Biochemist: The target is a WXG100 family type VII secretion target from Breznakia pachnodae.

Target sequence: MSNMQANYSDLEATGVKVKSTYGGNAGSFMALVNEINSTLNTAQEAWIGNASEEYQRQWEELMPQFRNAAEILEILGTNIETYAKDLANLEAKHSNK

Starting binder: MSEIEEFKEAFKELGEAAPHPELKKQGLEALDAVKDLYVLLIEIILEILPEPFAEKLKEKLRKFFEEFAKDVAKGVKKLREAEKS

Structure prediction before any mutation:
Amino acid sequence: MSNMQANYSDLEATGVKVKSTYGGNAGSFMALVNEINSTLNTAQEAWIGNASEEYQRQWEELMPQFRNAAEILEILGTNIETYAKDLANLEAKHSNK
Amino acid sequence: MSEIEEFKEAFKELGEAAPHPELKKQGLEALDAVKDLYVLLIEIILEILPEPFAEKLKEKLRKFFEEFAKDVAKGVKKLREAEKS
Repeated sequence: MSNMQANYSDLEATGVKVKSTYGGNAGSFMALVNEINSTLNTAQEAWIGNASEEYQRQWEELMPQFRNAAEILEILGTNIETYAKDLANLEAKHSNK
Repeated sequence: MSEIEEFKEAFKELGEAAPHPELKKQGLEALDAVKDLYVLLIEIILEILPEPFAEKLKEKLRKFFEEFAKDVAKGVKKLREAEKS
């Protein structure tokens, strides 16, 4: 593997990490969001009255934004991965010169 | 320089070196979205959750952001070095 091919492989691995390890519904970003949600539910059981309902409402309004960020990370990772593969393919063609 | 600033610089330089301006735009949008939500999550944790719950989650958020920024910056820097050779 050439030094250029090794660099493209590393970039592809970065793309896969952003797509699948950090991003998406199963990634570590959403895992943290879900842990916060569970913690809020636990704290809500300790809270009385309207303050508990106000926190739940605020959190529910933010949840679509968190899911959107996870989707953006997934799309970014996919695009990085594709770009790295395209560069590796282009370099492979030039190395036959 | 903080890791956040290194991350911003890496994505700006990726956009300058890459033939795909859409990748630069998408990287900067992702950075902004993650940063904005990181700030909101810290504010929610600090203002709403009791300290024992908040401290554990703040450390996990900090670790997530540091690892994410380091991984992306490393990959982008290797690509930049390859394109300049």

Structural biologist: All structures and binding changes here are computed, not measured.

Biochemist: For the first step, how do the binder mutations I45V and F53T affect binding?

Structural biologist: Predicted binding is essentially unchanged, so the starting binder remains the parent sequence. V45 settles against target I36, which isoleucine only grazed, while T53 loses most of phenylalanine's contact with target T39. The two may offset each other.

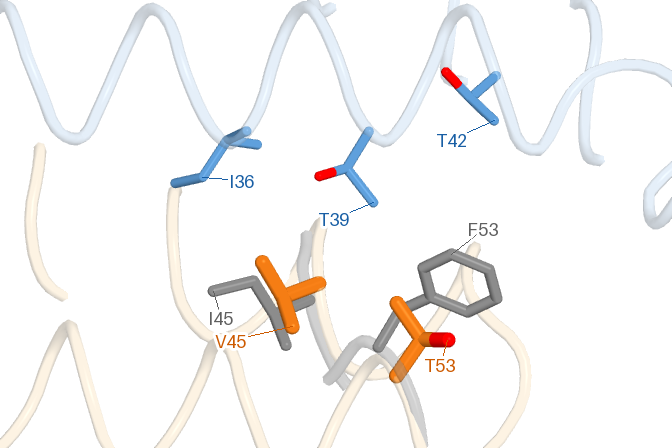
I45V and F53T beside target I36, T39 and T42, with old side chains gray, new ones orange and target residues blue. Throughout, dashed lines are the polar contacts of just the one model drawn; the discussion ignores those that don't recur across predictions.

Biochemist: Give me a call on L37I with L79F: keep, cut or indifferent?

Structural biologist: Indifferent; modelled binding is flat, and the parent stays. In helix 2, I37 meets the same target residues as leucine: F29, Q65, F66 and A69. In helix 3, F79 retains target Y8 and L11 and adds N7. Both sites seem to tolerate another hydrophobic shape.

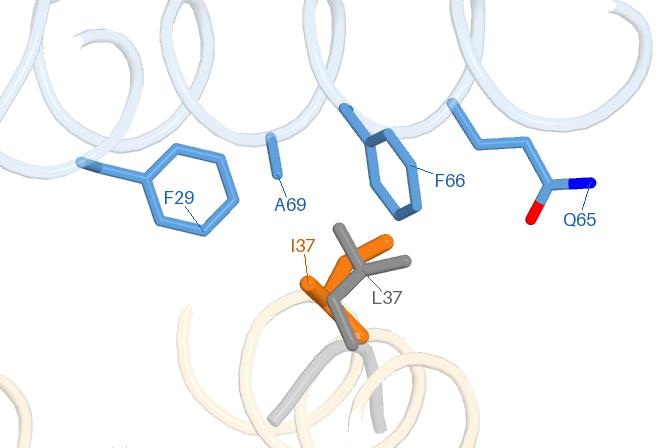
L37I with target F29, Q65, F66 and A69.

Biochemist: Is binding worse or better with K78A and A82I?

Structural biologist: Much better, by prediction, and this becomes the parent sequence. A78 gives up lysine's salt bridge to target D10 but gains L11. I82 extends alanine's contacts with target M4 and N7 to Y8 and L87. Burying more nonpolar surface near the binder's C terminus plausibly outweighs the lost charge pair.

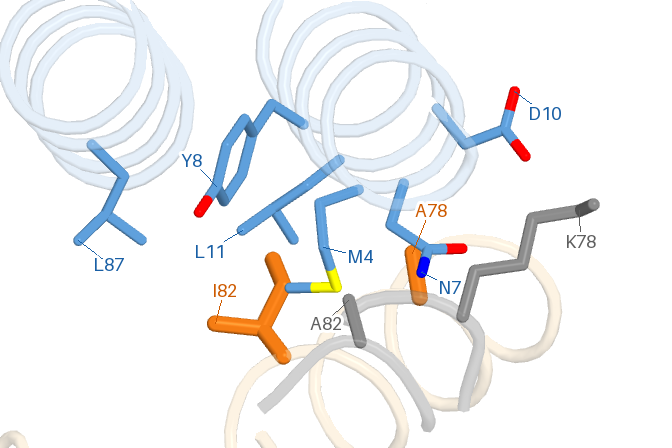
K78A and A82I among target M4, N7, Y8, D10, L11 and L87.

Biochemist: With V72H and G75V, would the complex be more or less stable?

Structural biologist: Far less stable in the model, so both are dropped. V72 lightly touched target T14 and V18, and G75's backbone hydrogen-bonded to T14. The variant cannot be placed reliably, so its contacts are unknown, but valine may crowd a close approach between helices.

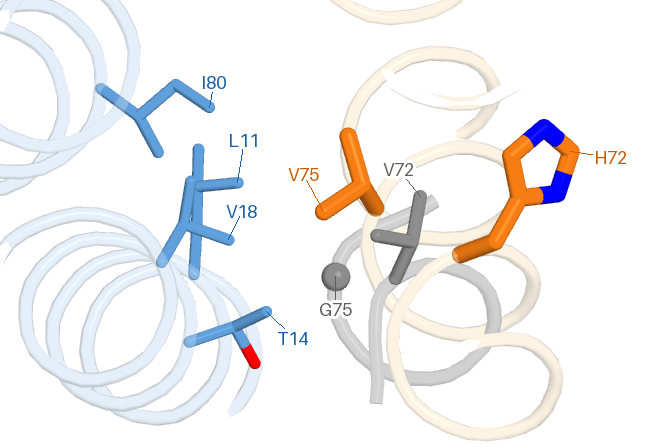
V72H and G75V near target L11, T14, V18 and I80.

Biochemist: What do L49W and I82Y do to binding strength?

Structural biologist: Predicted strength falls sharply, and neither stays. In the loop, W49 adds target I36 to leucine's T39 and L40, but binder L57 loses target E35 and T39. Y82 keeps target M4 and Y8 while losing N7 and L87. Either large ring could be disturbing the fit.

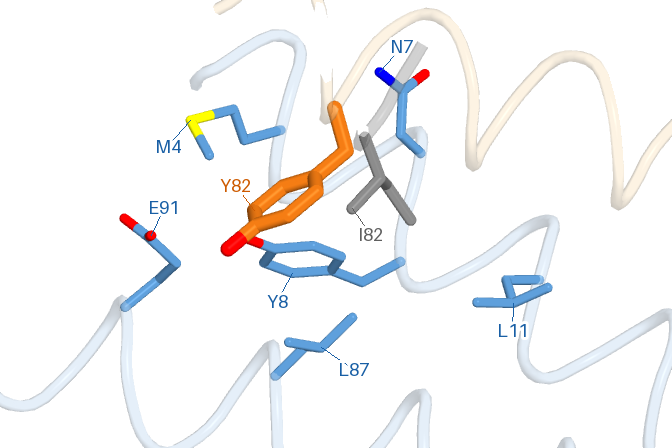
I82Y with target M4, N7, Y8, L11, L87 and E91.

Biochemist: Is the L49A, A78K variant going to bind worse?

Structural biologist: Yes, it is predicted to, and the parent stands. A49 lets go of target T39 and only brushes target L40. K78 recovers the salt bridge to target D10 but loses L11, so that charge pair is not enough to make this combination favorable.

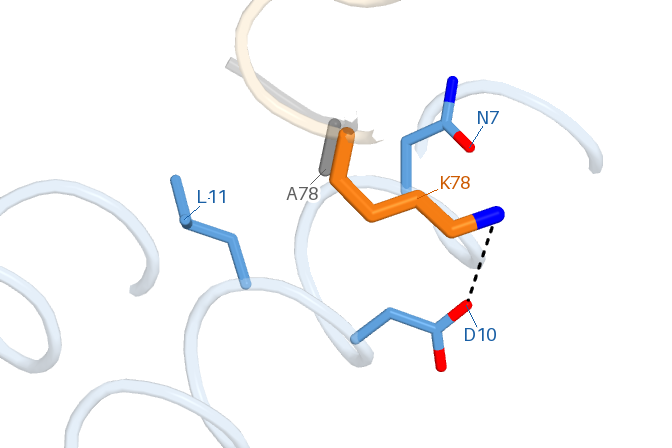
A78K beside target N7, D10 and L11.

Biochemist: Characterise the outcome of F68Y with D71S.

Structural biologist: Severely impaired binding is predicted; both are discarded. Y68 loses target V18 and brings a hydroxyl into a largely nonpolar site. S71 still hydrogen-bonds to target Y22, but aspartate's salt bridge to K17 and backbone hydrogen bond to T14 vanish. Either change could be costly.

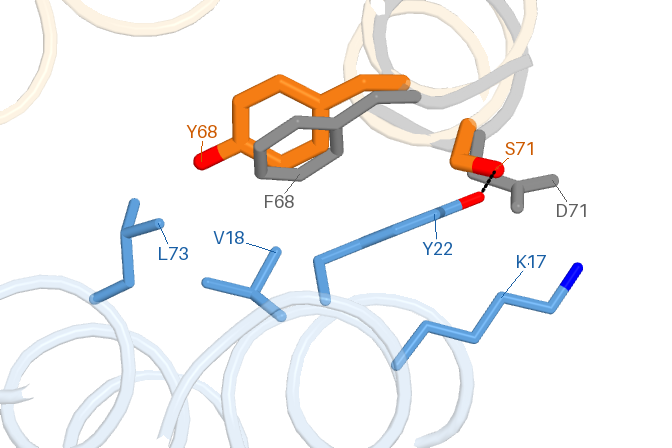
F68Y and D71S with target K17, V18, Y22 and L73.

Biochemist: Keep or cut A33H with I44M?

Structural biologist: Indifferent; computed binding hardly moves, so the parent is retained. H33 loses alanine's contact with target A69 and finds no lasting partner. M44 leaves target L40 and just skims Q58. The contacts do not explain why these losses cost so little.

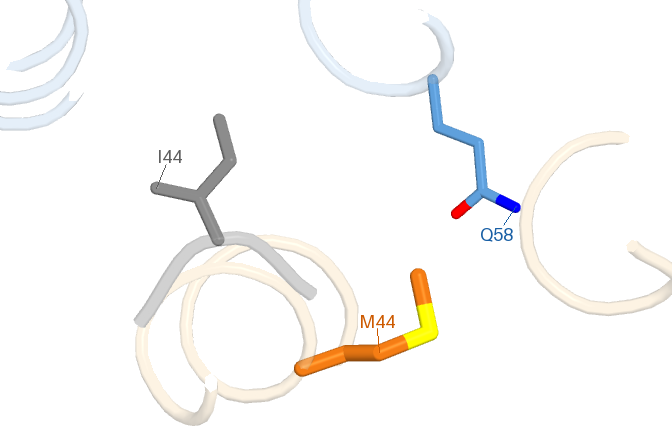
I44M near target Q58, with the old binder laid onto the new pose.

Biochemist: Worse or better with I48L and F68L?

Structural biologist: Better in the prediction, and both enter the parent sequence. L48 keeps target Y55 and gains target L40, though a backbone hydrogen bond to W47 goes. L68 keeps target Y22 but releases V18 and L73. Elsewhere, binder L37 gains target Q65 and binder L41 gains F29, so the helices may be seating more comfortably.

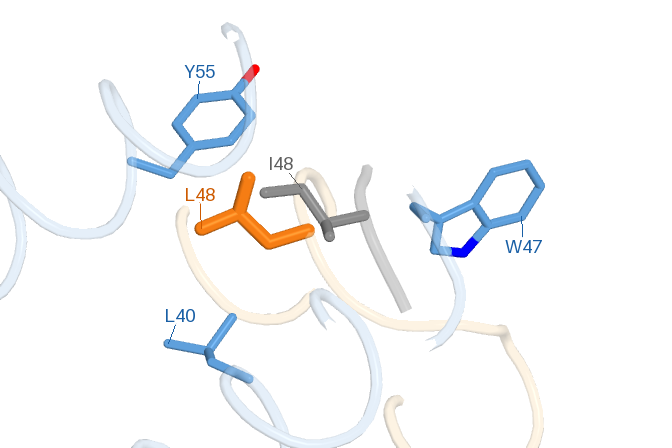
I48L beside target L40, W47 and Y55.

Biochemist: Would L40I and G75R make the complex more or less stable?

Structural biologist: Much less stable, as modelled, and neither is kept. Binder L40 rested against target L62, and G75 against T14 through its backbone. No trustworthy arrangement emerges for the variant. Crowding at position 75 is again a suspect, although I40 cannot be cleared.

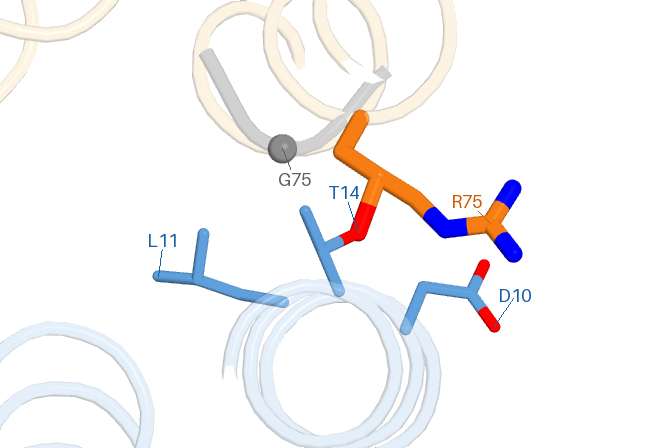
G75R near target D10, L11 and T14.

Biochemist: Identify the impact of G75A with L79R.

Structural biologist: Expected binding strength drops steeply, so the parent holds. A75 touches target T14 but loses glycine's backbone hydrogen bond. R79 hydrogen-bonds to target Y83 while abandoning leucine's hydrophobic contact with L11. Even a methyl may be too much at 75, or a charge may suit 79 poorly.

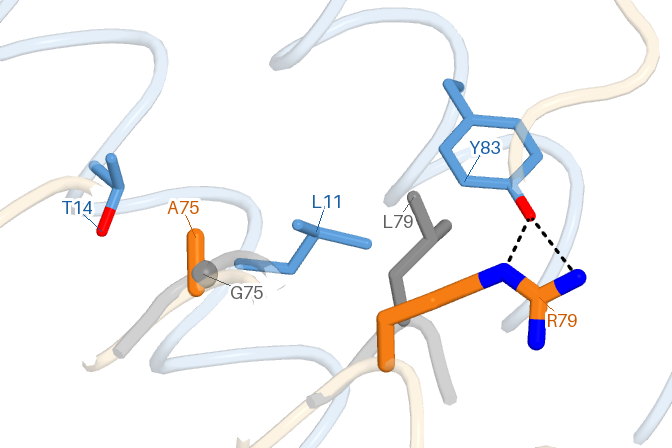
G75A and L79R with target L11, T14 and Y83.

Biochemist: Will G27T with L49A bind worse?

Structural biologist: No, better by prediction, and this is the new parent sequence. T27 grazes target L76, as glycine did. A49 gives up most of leucine's contact with target T39 and L40, while binder K56 gains a salt bridge to target E35. The local contacts offer little explanation. L49A also appeared in the weaker A78K variant, which hints that lysine was the liability there.

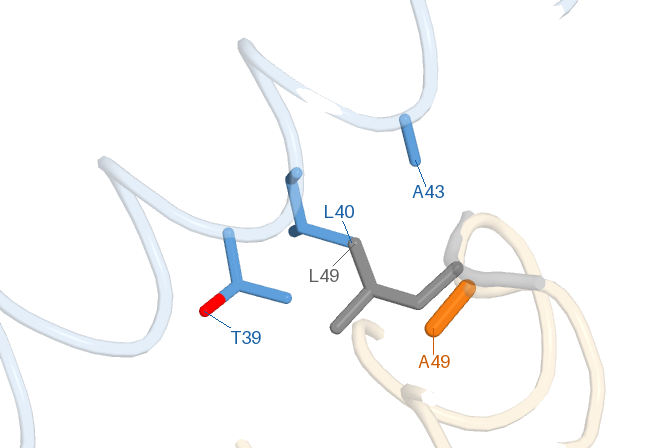
L49A near target T39, L40 and A43.

Biochemist: What is the binding outcome of L48Y with L79I?

Structural biologist: Little change is predicted, and the parent carries on. Y48 keeps target L40 and Y55 and adds a hydrogen bond to Q58, while I79 holds target L11 as leucine did. Binder K56 loses its salt bridge, perhaps cancelling any gain.

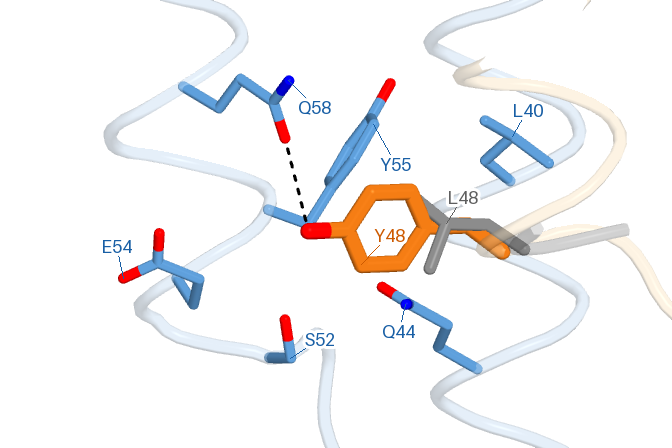
L48Y among target L40, Q44, S52, E54, Y55 and Q58.

Biochemist: Your call on E29R with K60Y?

Structural biologist: Indifferent; predicted binding is level, so neither is adopted. R29 lies against target I72, which glutamate scarcely reached. Y60 trades lysine's salt bridge to target E35 for contact with L32, while still touching E35. Nonpolar contact may roughly replace the charge pair.

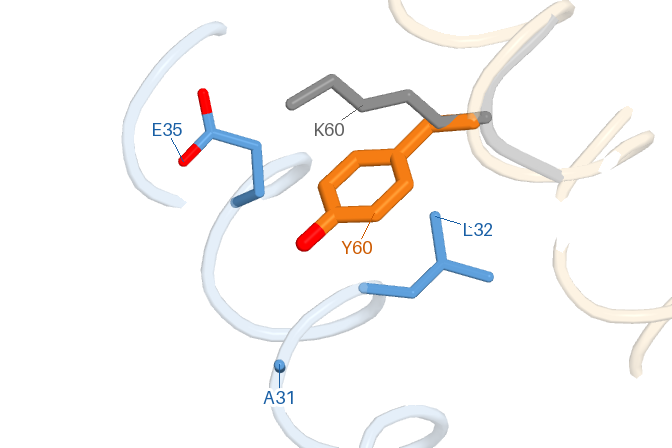
K60Y beside target A31, L32 and E35.

Biochemist: Is binding worse or better with A33R and G75L?

Structural biologist: Far worse in the model; both are rejected. R33 moves from alanine's partner, target A69, to I72. L75 reaches target L11 and I80, but binder positions 75 and 71 both lose backbone hydrogen bonds to T14. Leucine may be wedging the helices apart.

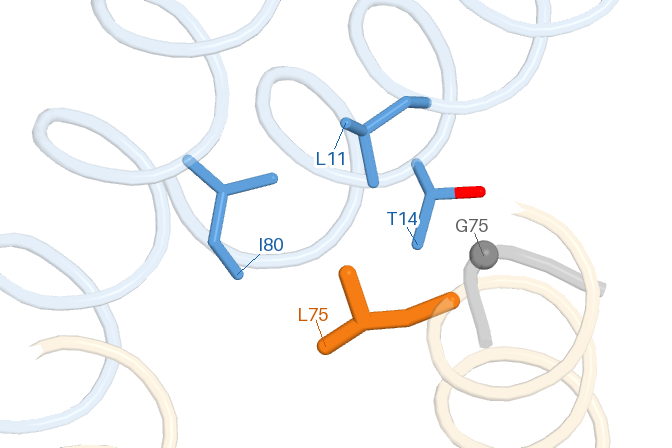
G75L with target L11, T14 and I80.

Biochemist: More or less stable with P50L and F64M?

Structural biologist: Less stable, by prediction, so the parent stays. L50 loses proline's contact with target A43 and its constraint on the loop. M64 keeps target Y22, S28 and F29, but a flexible chain may fill that aromatic site less well than a ring.

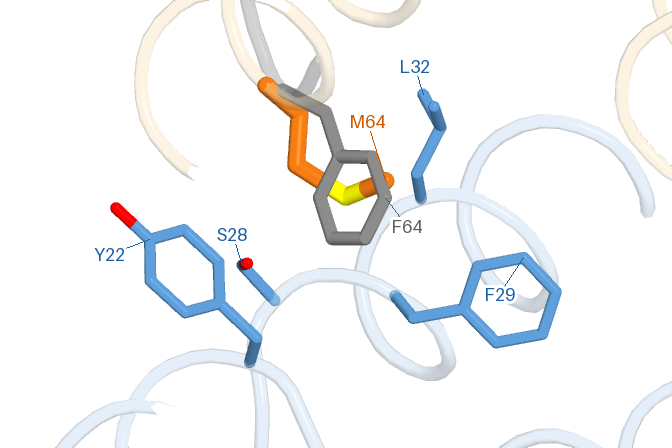
F64M among target Y22, S28, F29 and L32.

Biochemist: How does binding strength respond to L40F with F53E?

Structural biologist: It is predicted to be about the same, leaving the parent in place. F40 contacts target L62 as leucine did. E53 keeps target T39 but loses A43. Together with F53T, this suggests that position 53 does not need a ring.

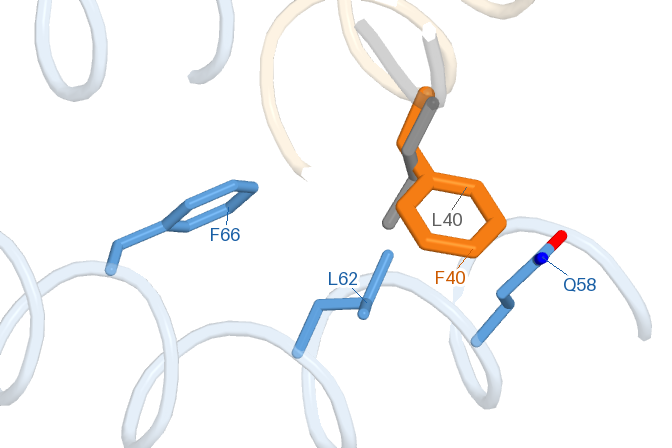
L40F near target Q58, L62 and F66.

Biochemist: Does the A30K, A33L variant bind worse?

Structural biologist: Yes, much worse in the prediction, and it is set aside. A30 sat lightly against target I72, L73 and L76, and A33 against A69. Both replacements lean on I72, while binder V34 loses target L73 and binder L37 loses F29. Added bulk may displace helix 2, though histidine at 33 was tolerated earlier.

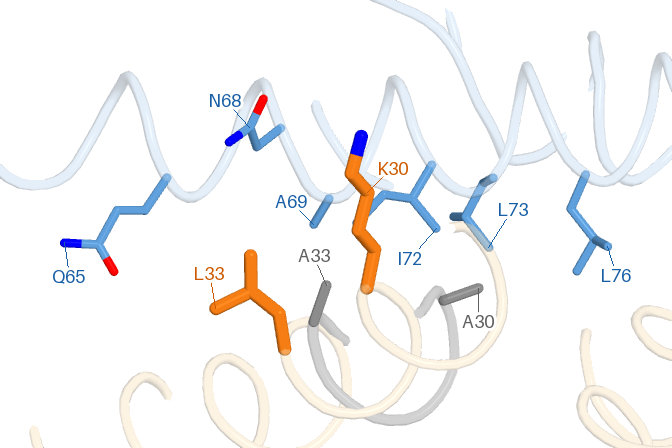
A30K and A33L with target Q65, N68, A69, I72, L73 and L76.

Biochemist: Which design comes out best overall?

Structural biologist: The one carrying G27T, I48L, L49A, F68L, K78A and A82I. It is predicted to bind far better than the start, with a confidently modelled interface.

Final binder: MSEIEEFKEAFKELGEAAPHPELKKQTLEALDAVKDLYVLLIEIILELAPEPFAEKLKEKLRKFFEELAKDVAKGVKALREIEKS

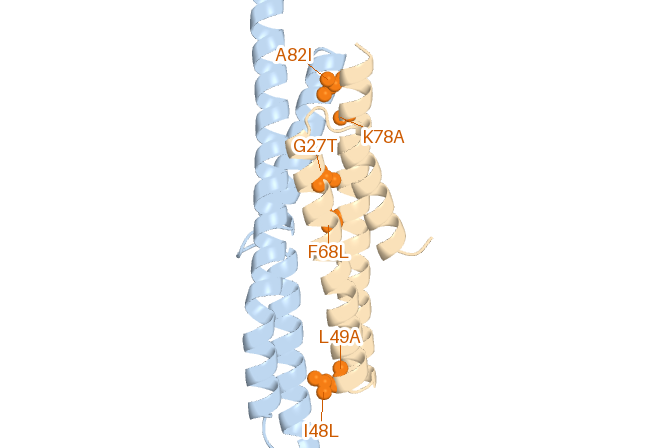
The final complex, with the target pale blue, the binder pale orange and side chains differing from the start as orange spheres.

Biochemist: So what does this target want from a binder?

Structural biologist: The predictions favor a long hydrophobic face on binder helices 2 and 3, though mutations came in pairs, so individual roles are inferred. Aliphatic residues at binder 37, 41, 44, 48 and 57 cover target F29, I36, L40, Y55, W59 and F66. Binder F64 and L68 meet target Y22. Near the C terminus, the preferred combination is alanine at 78, a hydrophobic residue at 79 and isoleucine at 82, around target M4, Y8, L11 and L87.

Polar support comes from binder D71, against target K17 and Y22, and from K56 and K60 against target E35, although those lysine salt bridges appear dispensable.

Above all, the predictions favor glycine at binder 75, beside target T14: every variant replacing it fares far worse. They also argue for keeping P50, and against enlarging 30 and 33 together, putting large rings at both 49 and 82, or placing positive charges at 78 or 79.